# Shaping an antibody interface against RimM

We start with an antibody Fv whose heavy-chain loops lie across the strands of its target, the 16S rRNA processing protein RimM, while its light-chain loops reach a neighbouring helix and loop. Every structure and binding effect here is computed, not measured.

The target: MAIFDDLRALYDNGWDASFDYKGQVCGIFPNSVYDIVVVLGDNKFKVSSFDELISLQIKGKTLLEIMSEVEVQYG

Our starting design: VH: QVQLVQSGAEVKKPGSSVKVSCKASGGTFSTSVFHWVRQAPGQGLEWIGRIIVEFGRTNYNQKFKGRATITADKSTSTAYMELSSLRSEDTAVYYCARSSDSDYYYLAYWGQGTLVTVSS VL: QIQLTQSPSSLSASVGDRVTITCSASSSVSYLYWYQQKPGKAPKAWIYYTNKLESGVPSRFSGSGSGTDYTLTISSLQPEDFATYYCQQGSYGIVTFGGGTKVEIK

Computed backbone of the complex, before any changes:
């Protein structure tokens, strides 16, 4: 699972991600392993673990499913 | 060609503030990350903070949190760093740097630096 | 916050010498970056992703390392390599630099 491995790397290394999903600007910004900010268009979420990050759902889709549909910029 | 041109040298009194500008050309300003780094005379590089322009998101070195403010103006393609409550130990050259397109933590492009001197 | 310790803080070497600079991280990092700075000038991006040379960097430079221990090597020192070299990492929104290594040519 390439997206899962990429997201694990982001979490473990504290890297950022950005992508465009259906015309909305989205990003993932770890502040710590216990505080990750996720922006999906106008919606902002704070999660406190990797398990919460991969379990996050927007309108019935997980973050992994959304990210599999787009080109993600990591850094 | 990516270029970063900073505002000119400033002399400031203790207790005042300074705002340094960094005009960017080339690349896409709105999707850029700008970092600010300072260097006191004879000293190493000290990271102040960054702004991820598209999201308006900032991060600061804890040492400067509460005194440093990093902003960006998309209409003029200019990033700014303001440092308040200046002290003599804030005397330094202040650099802006722009990340590469593929890595927000790689300071790929640097401005020429702005000398800020704080003296009574 | 990850601390980067560069060693040595300064060195002098002859033209043609092999020079090795180390950068040790307080905890594991994935990528390390190197910058060259000459007196009175802004730093220049030099090595990225631990071992990739920036455009225009001579092939006598190399970077290596993983985990906590990283090196910058100059295989045959040239007069134009007189500079200070900084290592750098970034994670969780925060960037840190090493203290720098000043390279002087005898």
């Amino acid at each position: 699972m390439a997206i899962f491995d990429d997201l694990r790397a982001l979490y473990d290394n504290g890297w950022d991600a950005s992508f465009d999903y259906k015309g909305q600007v989205c990003g993932i910004f770890p502040n710590s392993v216990y505080d990750i900010v996720v922006v999906l268009g106008d919606n902002k979420f704070k999660v406190s673990s990797f398990d919460e990050l991969i379990s996050l759902q927007i309108k019935g889709k997980t973050l992994l499913e959304i990210m599999s549909e787009v080109e993600v910029q990591y850094g | 060609q990516v270029q970063l041109v900073q505002s000119g040298a400033e002399v400031k009194k203790p207790g005042s503030s300074v705002k340094v500008s960094c005009k960017a050309s080339g690349g896409t300003f709105s999707t850029s990350v700008f970092h600010w780094v300072r260097q006191a005379p004879g000293q190493g590089l000290e990271w102040i903070g960054r702004i991820i322009v598209e999201f308006g998101r900032t991060n600061y070195n804890q040492k400067f949190k509460g005194r440093a403010t990093i902003t960006a103006d998309k209409s003029t393609s200019t990033a700014y760093m303001e440092l308040s409550s200046l002290r003599s130990e804030d005397t330094a050259v202040y650099y802006c740097a722009r990340s590469s397109d593929s890595d927000y933590y790689y300071l790929a492009y640097w401005g020429q630096g702005t000398l800020v001197t704080v003296s009574s | 916050q990850i601390q980067l310790t560069q060693s040595p803080s300064s060195l002098s070497a002859s033209v043609g010498d092999r020079v090795t600079i180390t950068c040790s991280a307080s905890s594991s990092v994935s990528y390390l970056y190197w910058y060259q700075q000459k007196p009175g000038k802004a730093p220049k991006a030099w090595i990225y992703y631990t071992n990739k040379l920036e455009s225009g960097v001579p092939s006598r430079f190399s970077g290596s390392g993983s985990g906590t221990d990283y090196t910058l090597t100059i295989s045959s020192l040239q007069p134009e390599d007189f500079a200070t070299y900084y290592c750098q990492q970034g994670s969780y929104g925060i960037v840190t630099f090493g203290g720098g290594t000043k390279v002087e040519i005898k």

Numbering runs sequentially along each chain. In heavy-chain CDR-H2, Phe55 covers target Ser18, Val25, Cys26, Gly27, Phe29 and Val39. Heavy-chain Ile52 and Arg57 also lean on target Phe29, and heavy-chain Arg50 forms a salt bridge with target Asp16. From CDR-H3, heavy-chain Tyr104 meets target Asp16 and Ser18, and heavy-chain Tyr105 meets target Gly14, Trp15 and Gly75.

Light-chain Tyr92, in CDR-L3, nestles against target Asn13, Gly14 and Pro30 through Val33, while light-chain Ser30 and Tyr31 rest on target Trp15.

## Round 1: Heavy-chain Asp103→Leu

As a result of heavy-chain Asp103→Leu, predicted affinity is neither gained nor lost. This CDR-H3 aspartate only grazes Gly75, the last target residue, and leucine finds no lasting partner. A hydrophobic side chain probably gains little with nothing to bury itself against. We keep the starting design.

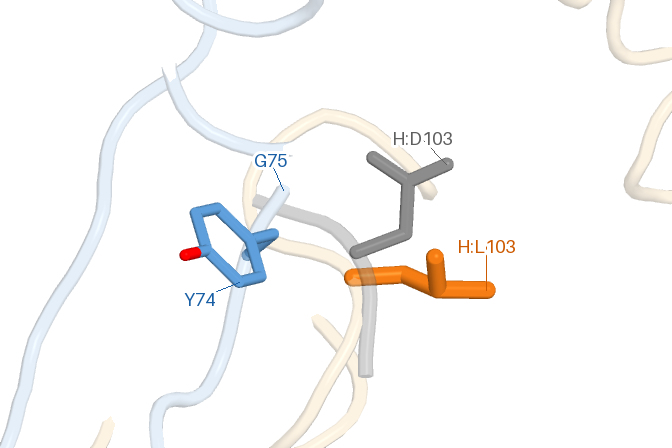
Heavy-chain Asp103→Leu, with the old side chain gray, the new one orange, and target Tyr74 and Gly75 blue. Here and below, any dashes link polar atoms that lie close in one sampled model; the text counts only contacts that most of the models share.

## Round 2: Heavy-chain Phe55→Thr / light-chain Ser91→Thr

If we introduce heavy-chain Phe55→Thr / light-chain Ser91→Thr, we see far looser predicted binding. The variant cannot be placed reliably on the target. Phenylalanine covers a broad patch, whereas the serine only brushes target Asn13 and Gly14, so we suspect the lost ring, though the pair leaves that unproven. We keep neither.

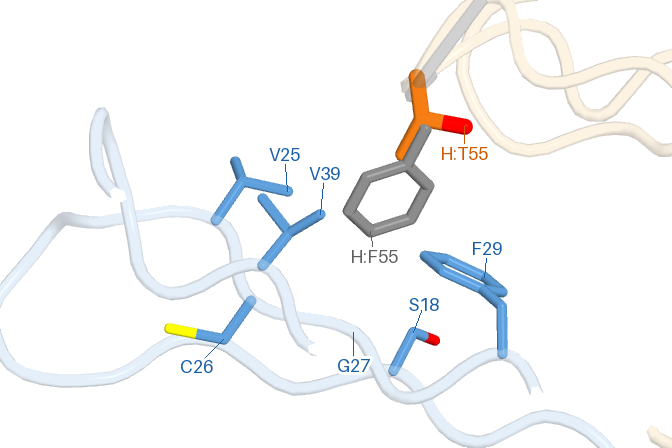
Heavy-chain Phe55→Thr, laid onto the earlier pose, with target Val25, Phe29 and Val39.

## Round 3: Heavy-chain Arg57→Ile

The heavy-chain Arg57→Ile variant shows improved binding in the prediction. Arginine rests on target Phe29 and hydrogen-bonds to target Asn31. Isoleucine keeps the Phe29 contact, and heavy-chain Asn59 takes over the hydrogen bond, although heavy-chain Tyr105 slips off target Trp15. A compact hydrophobic group plausibly suits the aromatic surface better than a long, charged one. This becomes the best design so far.

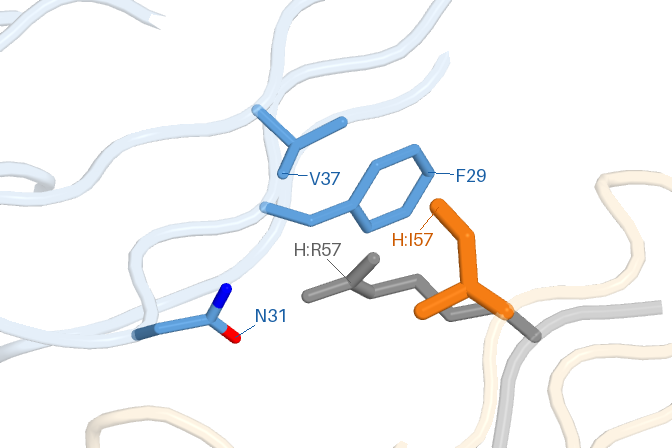
Heavy-chain Arg57→Ile beside target Phe29, Asn31 and Val37.

## Round 4: Heavy-chain Phe55→Trp / light-chain Tyr92→Lys

With heavy-chain Phe55→Trp / light-chain Tyr92→Lys on the binder, computed affinity falls sharply relative to the best design so far. No trustworthy pose emerges. Tryptophan may crowd the patch around target Gly27, and lysine cannot reproduce tyrosine's flat ring against target Pro30 through Val33. Either could be responsible, and we drop both.

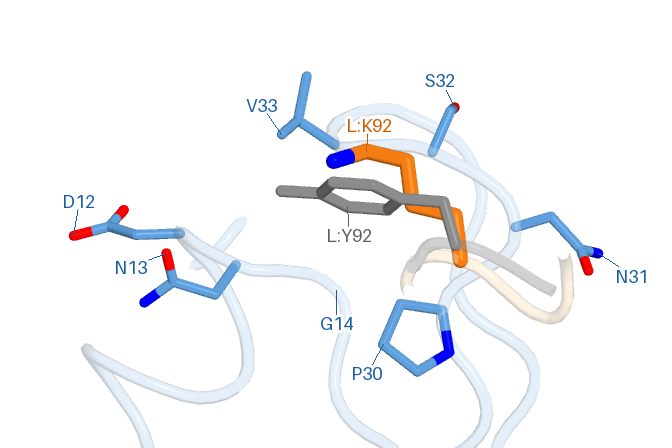
Light-chain Tyr92→Lys among target Asp12 through Gly14 and Pro30 through Val33.

## Round 5: Heavy-chain Phe55→Val

Heavy-chain Phe55→Val is expected to weaken binding. Valine still touches target Phe29 but gives up Val25, Cys26, Gly27 and Val39. Being hydrophobic is apparently not enough: the side chain also needs the reach to span this surface. Phenylalanine stays.

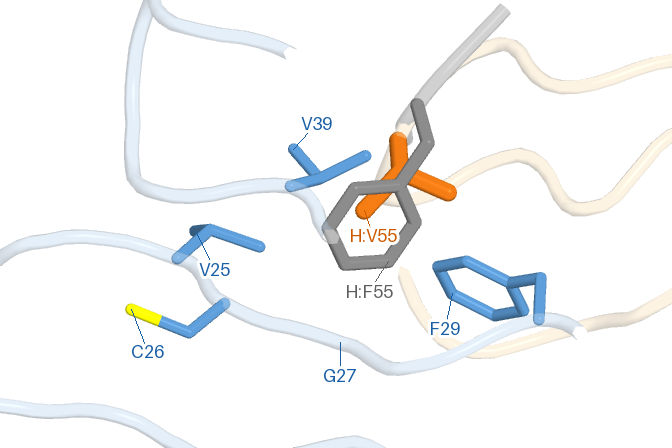
Heavy-chain Phe55→Val with target Val25 through Gly27, Phe29 and Val39.

## Round 6: Heavy-chain Gly56→Asp

As a result of heavy-chain Gly56→Asp, the design gains predicted affinity. Neither residue at this CDR-H2 position holds on to the target, so the contacts offer no explanation. Replacing a flexible glycine might steady the loop between heavy-chain Phe55 and Ile57, but that is conjecture. We carry Asp56 forward with Ile57.

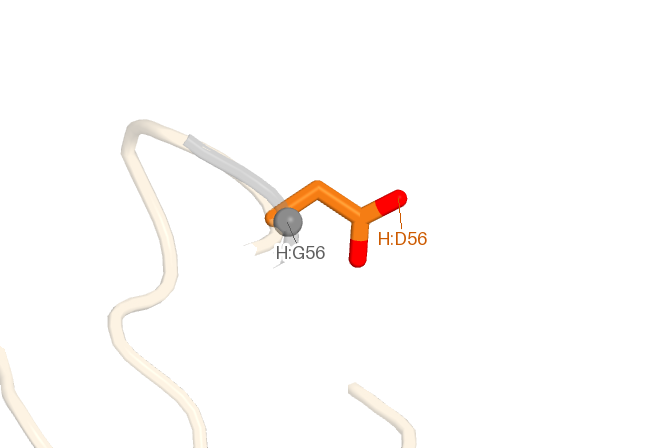
Heavy-chain Gly56→Asp, with no target residue near enough to draw.

## Round 7: Heavy-chain Tyr105→Phe / light-chain Ile94→Leu

If we introduce heavy-chain Tyr105→Phe / light-chain Ile94→Leu, modelled binding holds steady. The tyrosine now only skims target Gly14, Asp16 and Gly75; phenylalanine does likewise and also brushes target Trp15. Light-chain position 94 has no lasting contact either way. The tyrosine's hydroxyl looks dispensable here, but we adopt neither mutation.

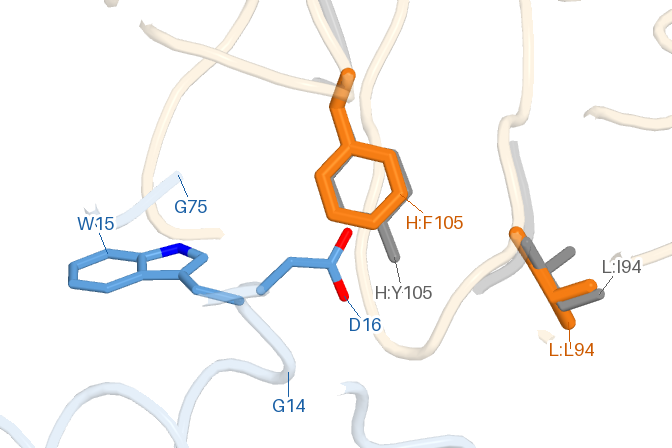
Heavy-chain Tyr105→Phe / light-chain Ile94→Leu with target Gly14, Trp15, Asp16 and Gly75.

## Round 8: Light-chain Tyr92→Gln

The light-chain Tyr92→Gln variant shows greatly reduced predicted binding, and its placement becomes uncertain. Consider what tyrosine does here. Besides its broad packing, it hydrogen-bonds to the backbone of target Tyr11 and Asp12, and its own backbone pairs with that of target Gly14. Glutamine can form hydrogen bonds too, but probably lacks the shape and reach to serve this site. Tyrosine stays.

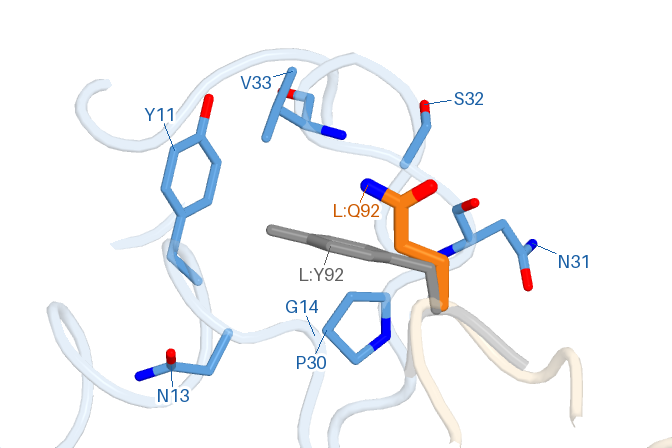
Light-chain Tyr92→Gln, laid onto the earlier pose, with target Tyr11, Asn13, Gly14 and Pro30 through Val33.

## Round 9: Heavy-chain Ile57→Arg / Ser99→Asp

With heavy-chain Ile57→Arg / Ser99→Asp, computed affinity drops far below that of the best design so far. Arginine stays on target Phe29 and reclaims target Asn31 from heavy-chain Asn59, while heavy-chain Tyr105 regains its hold on target Gly14 and Trp15. Position 99, in CDR-H3, has no stable target contact before or after. This round alone cannot separate the mutations, and we discard both.

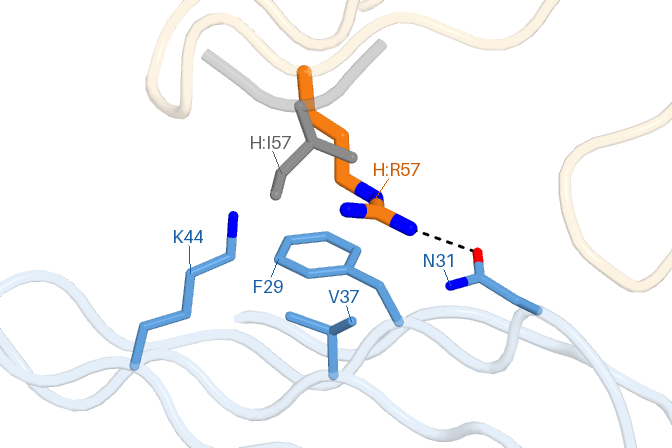
Heavy-chain Ile57→Arg with target Phe29, Asn31, Val37 and Lys44.

## Round 10: Heavy-chain Ile57→Arg

Heavy-chain Ile57→Arg alone is expected to weaken binding greatly. Again arginine displaces heavy-chain Asn59 from target Asn31, and a restored hydrogen bond from heavy-chain Tyr105 to the target Gly14 backbone does not compensate. So arginine could account for the previous loss by itself, perhaps because confining a flexible, charged side chain against target Phe29 is costly. We keep isoleucine.

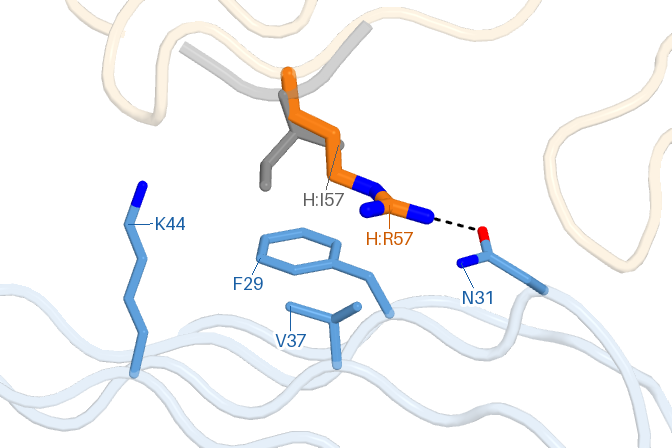
Heavy-chain Ile57→Arg beside target Phe29, Asn31, Val37 and Lys44.

## Round 11: Heavy-chain Phe55→Ser

As a result of heavy-chain Phe55→Ser, predicted affinity declines. Serine keeps target Phe29 and Val39 but loses Ser18 and Val25 through Gly27. Heavy-chain Ile57 picks up target Val39 and Lys44, apparently too little to replace the ring. As with valine, a smaller side chain leaves much of the patch uncovered, and we pass on it.

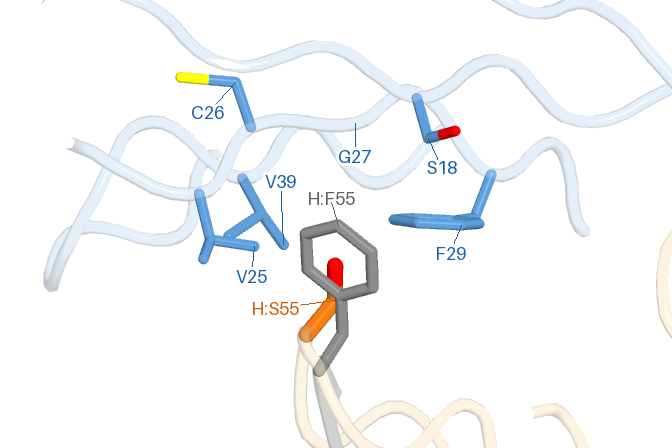
Heavy-chain Phe55→Ser with target Ser18, Val25 through Gly27, Phe29 and Val39.

## Round 12: Heavy-chain Phe55→Ser / light-chain Tyr31→Val

If we introduce heavy-chain Phe55→Ser / light-chain Tyr31→Val, we see looser modelled binding. The heavy-chain contacts shift just as in the previous round, and in CDR-L1 valine loses tyrosine's contact with target Trp15. Serine alone gives a broadly similar setback, so we cannot assign a clear cost to the valine. Neither is kept.

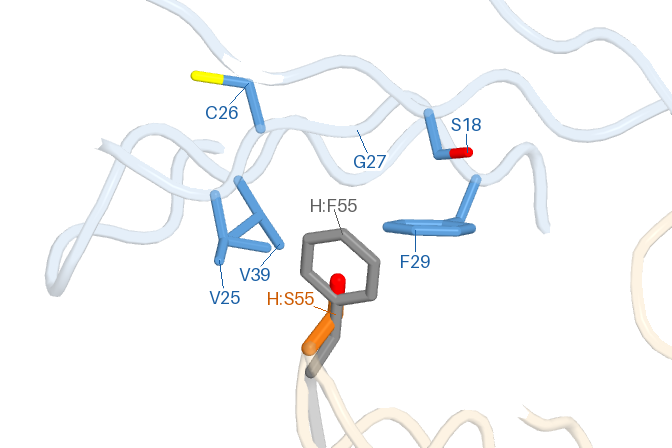
Heavy-chain Phe55→Ser beside target Ser18, Val25, Phe29 and Val39.

## Round 13: Heavy-chain Val33→Ala / Glu54→Asn

The heavy-chain Val33→Ala / Glu54→Asn variant shows improved predicted binding. Position 33, in CDR-H1, has no persistent target contact either way, and asparagine touches target Val25 more lightly than glutamate does. The new packing appears in CDR-H3, where heavy-chain Asp103, Tyr104 and Tyr105 settle against target Gly75, Phe29 and Asp16, respectively. Smaller side chains may let the loops seat more closely, though we cannot credit either mutation alone. Both join the best design so far.

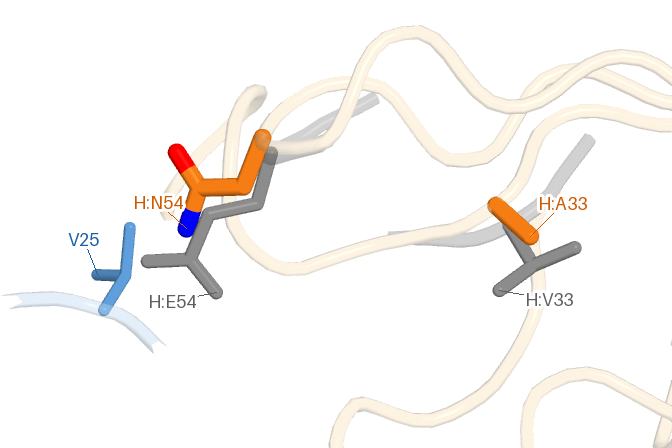
Heavy-chain Val33→Ala / Glu54→Asn with target Val25.

## Round 14: Heavy-chain Asp103→Phe / Tyr105→Asn

With heavy-chain Asp103→Phe / Tyr105→Asn, computed affinity decreases steeply relative to the best design so far. Phenylalanine keeps aspartate's contact with target Gly75. But where tyrosine presses against target Asp16 and Gly75, asparagine merely grazes Asp16. Added light-chain contacts with target Asn13 and Trp15 do not rescue the pair, and we set it aside.

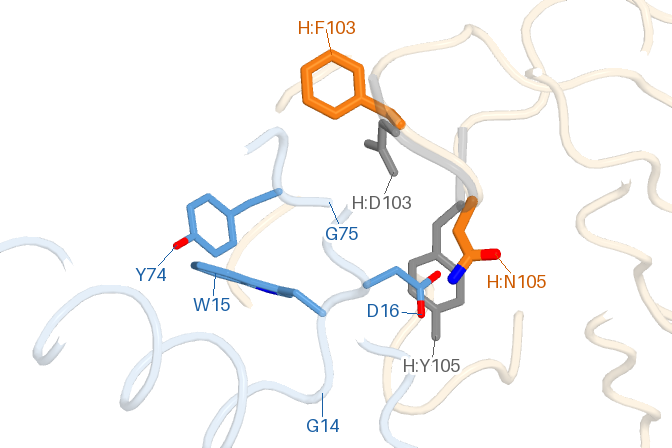
Heavy-chain Asp103→Phe / Tyr105→Asn with target Gly14 through Asp16, Tyr74 and Gly75.

## Round 15: Heavy-chain Tyr105→Asn

Heavy-chain Tyr105→Asn alone is expected to weaken binding. Packing against target Asp16 and Gly75 fades to a light touch, suggesting that the ring's breadth matters. The loss is milder than in the previous round, so heavy-chain Asp103→Phe seems to add a cost there, one the contacts do not explain. We retain tyrosine.

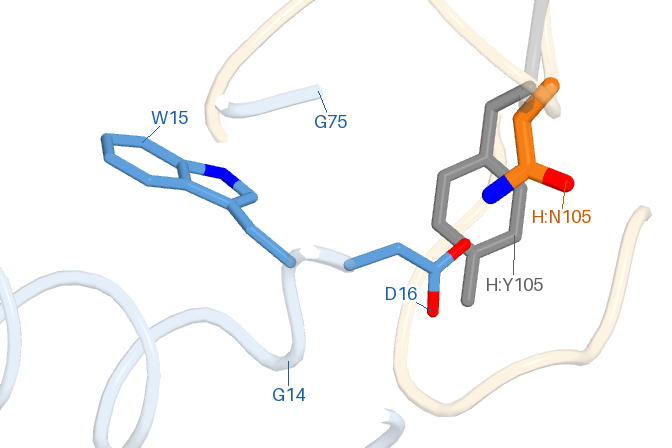
Heavy-chain Tyr105→Asn with target Gly14, Trp15, Asp16 and Gly75.

## Round 16: Heavy-chain Asn59→Leu / light-chain Tyr92→Asp

As a result of heavy-chain Asn59→Leu / light-chain Tyr92→Asp, a great deal of predicted affinity is lost. We have no dependable pose, so we reason from chemistry. Leucine's side chain cannot hydrogen-bond to target Asn31, and aspartate replaces a well-packed ring with a negative charge near target Asp12. Their shares of the loss are unknown, and neither goes forward.

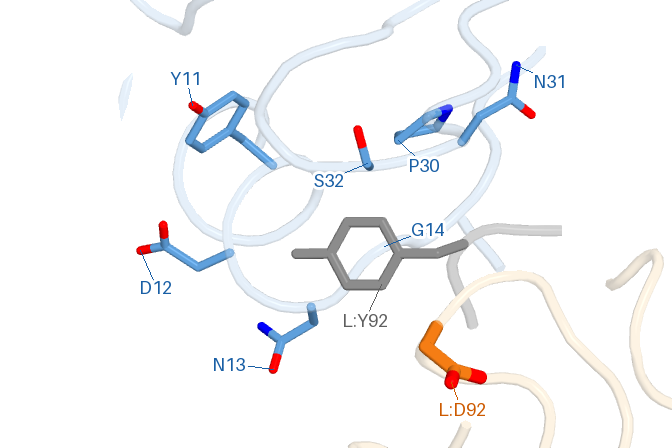
Light-chain Tyr92→Asp, laid onto the earlier pose, with target Tyr11 through Gly14 and Pro30 through Ser32.

## Round 17: Light-chain Ile94→Leu

The light-chain Ile94→Leu variant shows essentially unchanged predicted binding. Neither side chain at this CDR-L3 position engages the target consistently, and the two are alike in size and chemistry. That agrees with round 7, and we leave isoleucine in place.

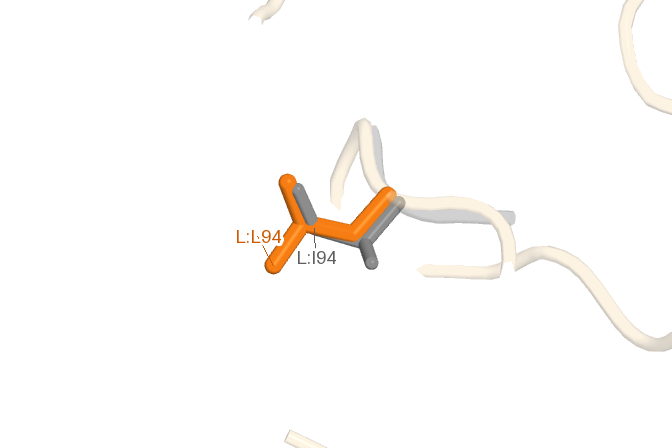
Light-chain Ile94→Leu, with no target residue near enough to draw.

## Round 18: Heavy-chain Tyr105→Arg

With heavy-chain Tyr105→Arg, modelled affinity falls far below that of the best design so far. Arginine stays against target Gly75 and hydrogen-bonds to its backbone, and light-chain Ser30 and Ser91 gain contacts with target Asn13. Yet the packing against target Asp16 disappears, despite the opposite charges. The new hydrogen bonds apparently cannot replace a fitted aromatic ring, so tyrosine stays.

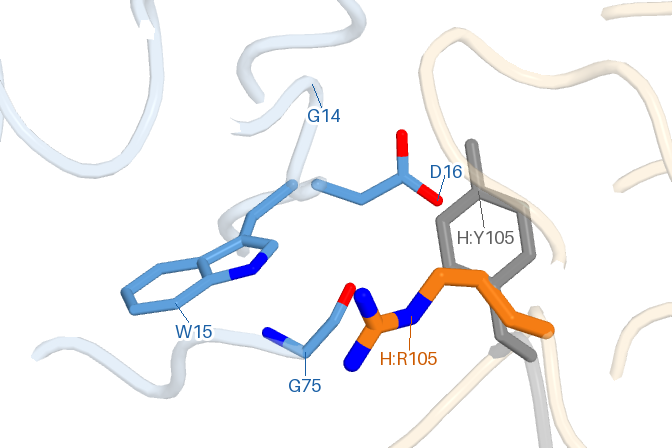
Heavy-chain Tyr105→Arg with target Gly14, Trp15, Asp16 and Gly75.

## The final design

The best design overall comes from round 13 and carries heavy-chain Val33→Ala / Glu54→Asn / Gly56→Asp / Arg57→Ile. It is predicted to bind far better than the starting design, and its interface is modelled with confidence.

Its sequence: VH: QVQLVQSGAEVKKPGSSVKVSCKASGGTFSTSAFHWVRQAPGQGLEWIGRIIVNFDITNYNQKFKGRATITADKSTSTAYMELSSLRSEDTAVYYCARSSDSDYYYLAYWGQGTLVTVSS VL: QIQLTQSPSSLSASVGDRVTITCSASSSVSYLYWYQQKPGKAPKAWIYYTNKLESGVPSRFSGSGSGTDYTLTISSLQPEDFATYYCQQGSYGIVTFGGGTKVEIK

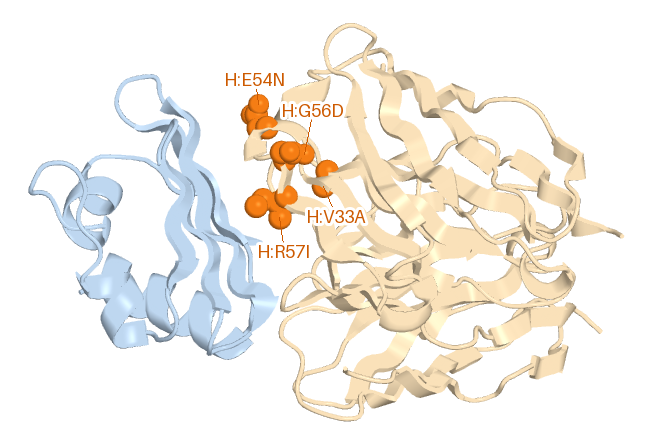
The final complex, with the target pale blue, the binder pale orange, and side chains that differ from the start as orange spheres.

## What RimM wants from a binder

The predictions favor two aromatic anchors. Heavy-chain Phe55 spans the largely hydrophobic patch around target Gly27 and Phe29, and light-chain Tyr92 combines broad packing with hydrogen bonds to the target backbone. They also favor a ring at heavy-chain 105, beside target Asp16 and Gly75, where phenylalanine appears tolerated in an earlier design.

Around these, the favored arrangement puts compact, hydrophobic heavy-chain Ile57 on target Phe29 and leaves target Asn31 to heavy-chain Asn59. Heavy-chain Arg50 keeps its salt bridge to target Asp16, and heavy-chain Ile52 and Tyr104 add packing, though none of these three is tested by mutation. Positions with little direct contact matter too: the predictions prefer heavy-chain Asp56, and heavy-chain Ala33 with Asn54 as a pair.

What they disfavor is a small side chain at heavy-chain 55, arginine at heavy-chain 57, asparagine or arginine at heavy-chain 105, and a polar side chain without a ring at light-chain 92. On this surface, they favor keeping the rings in place and tuning the residues around them.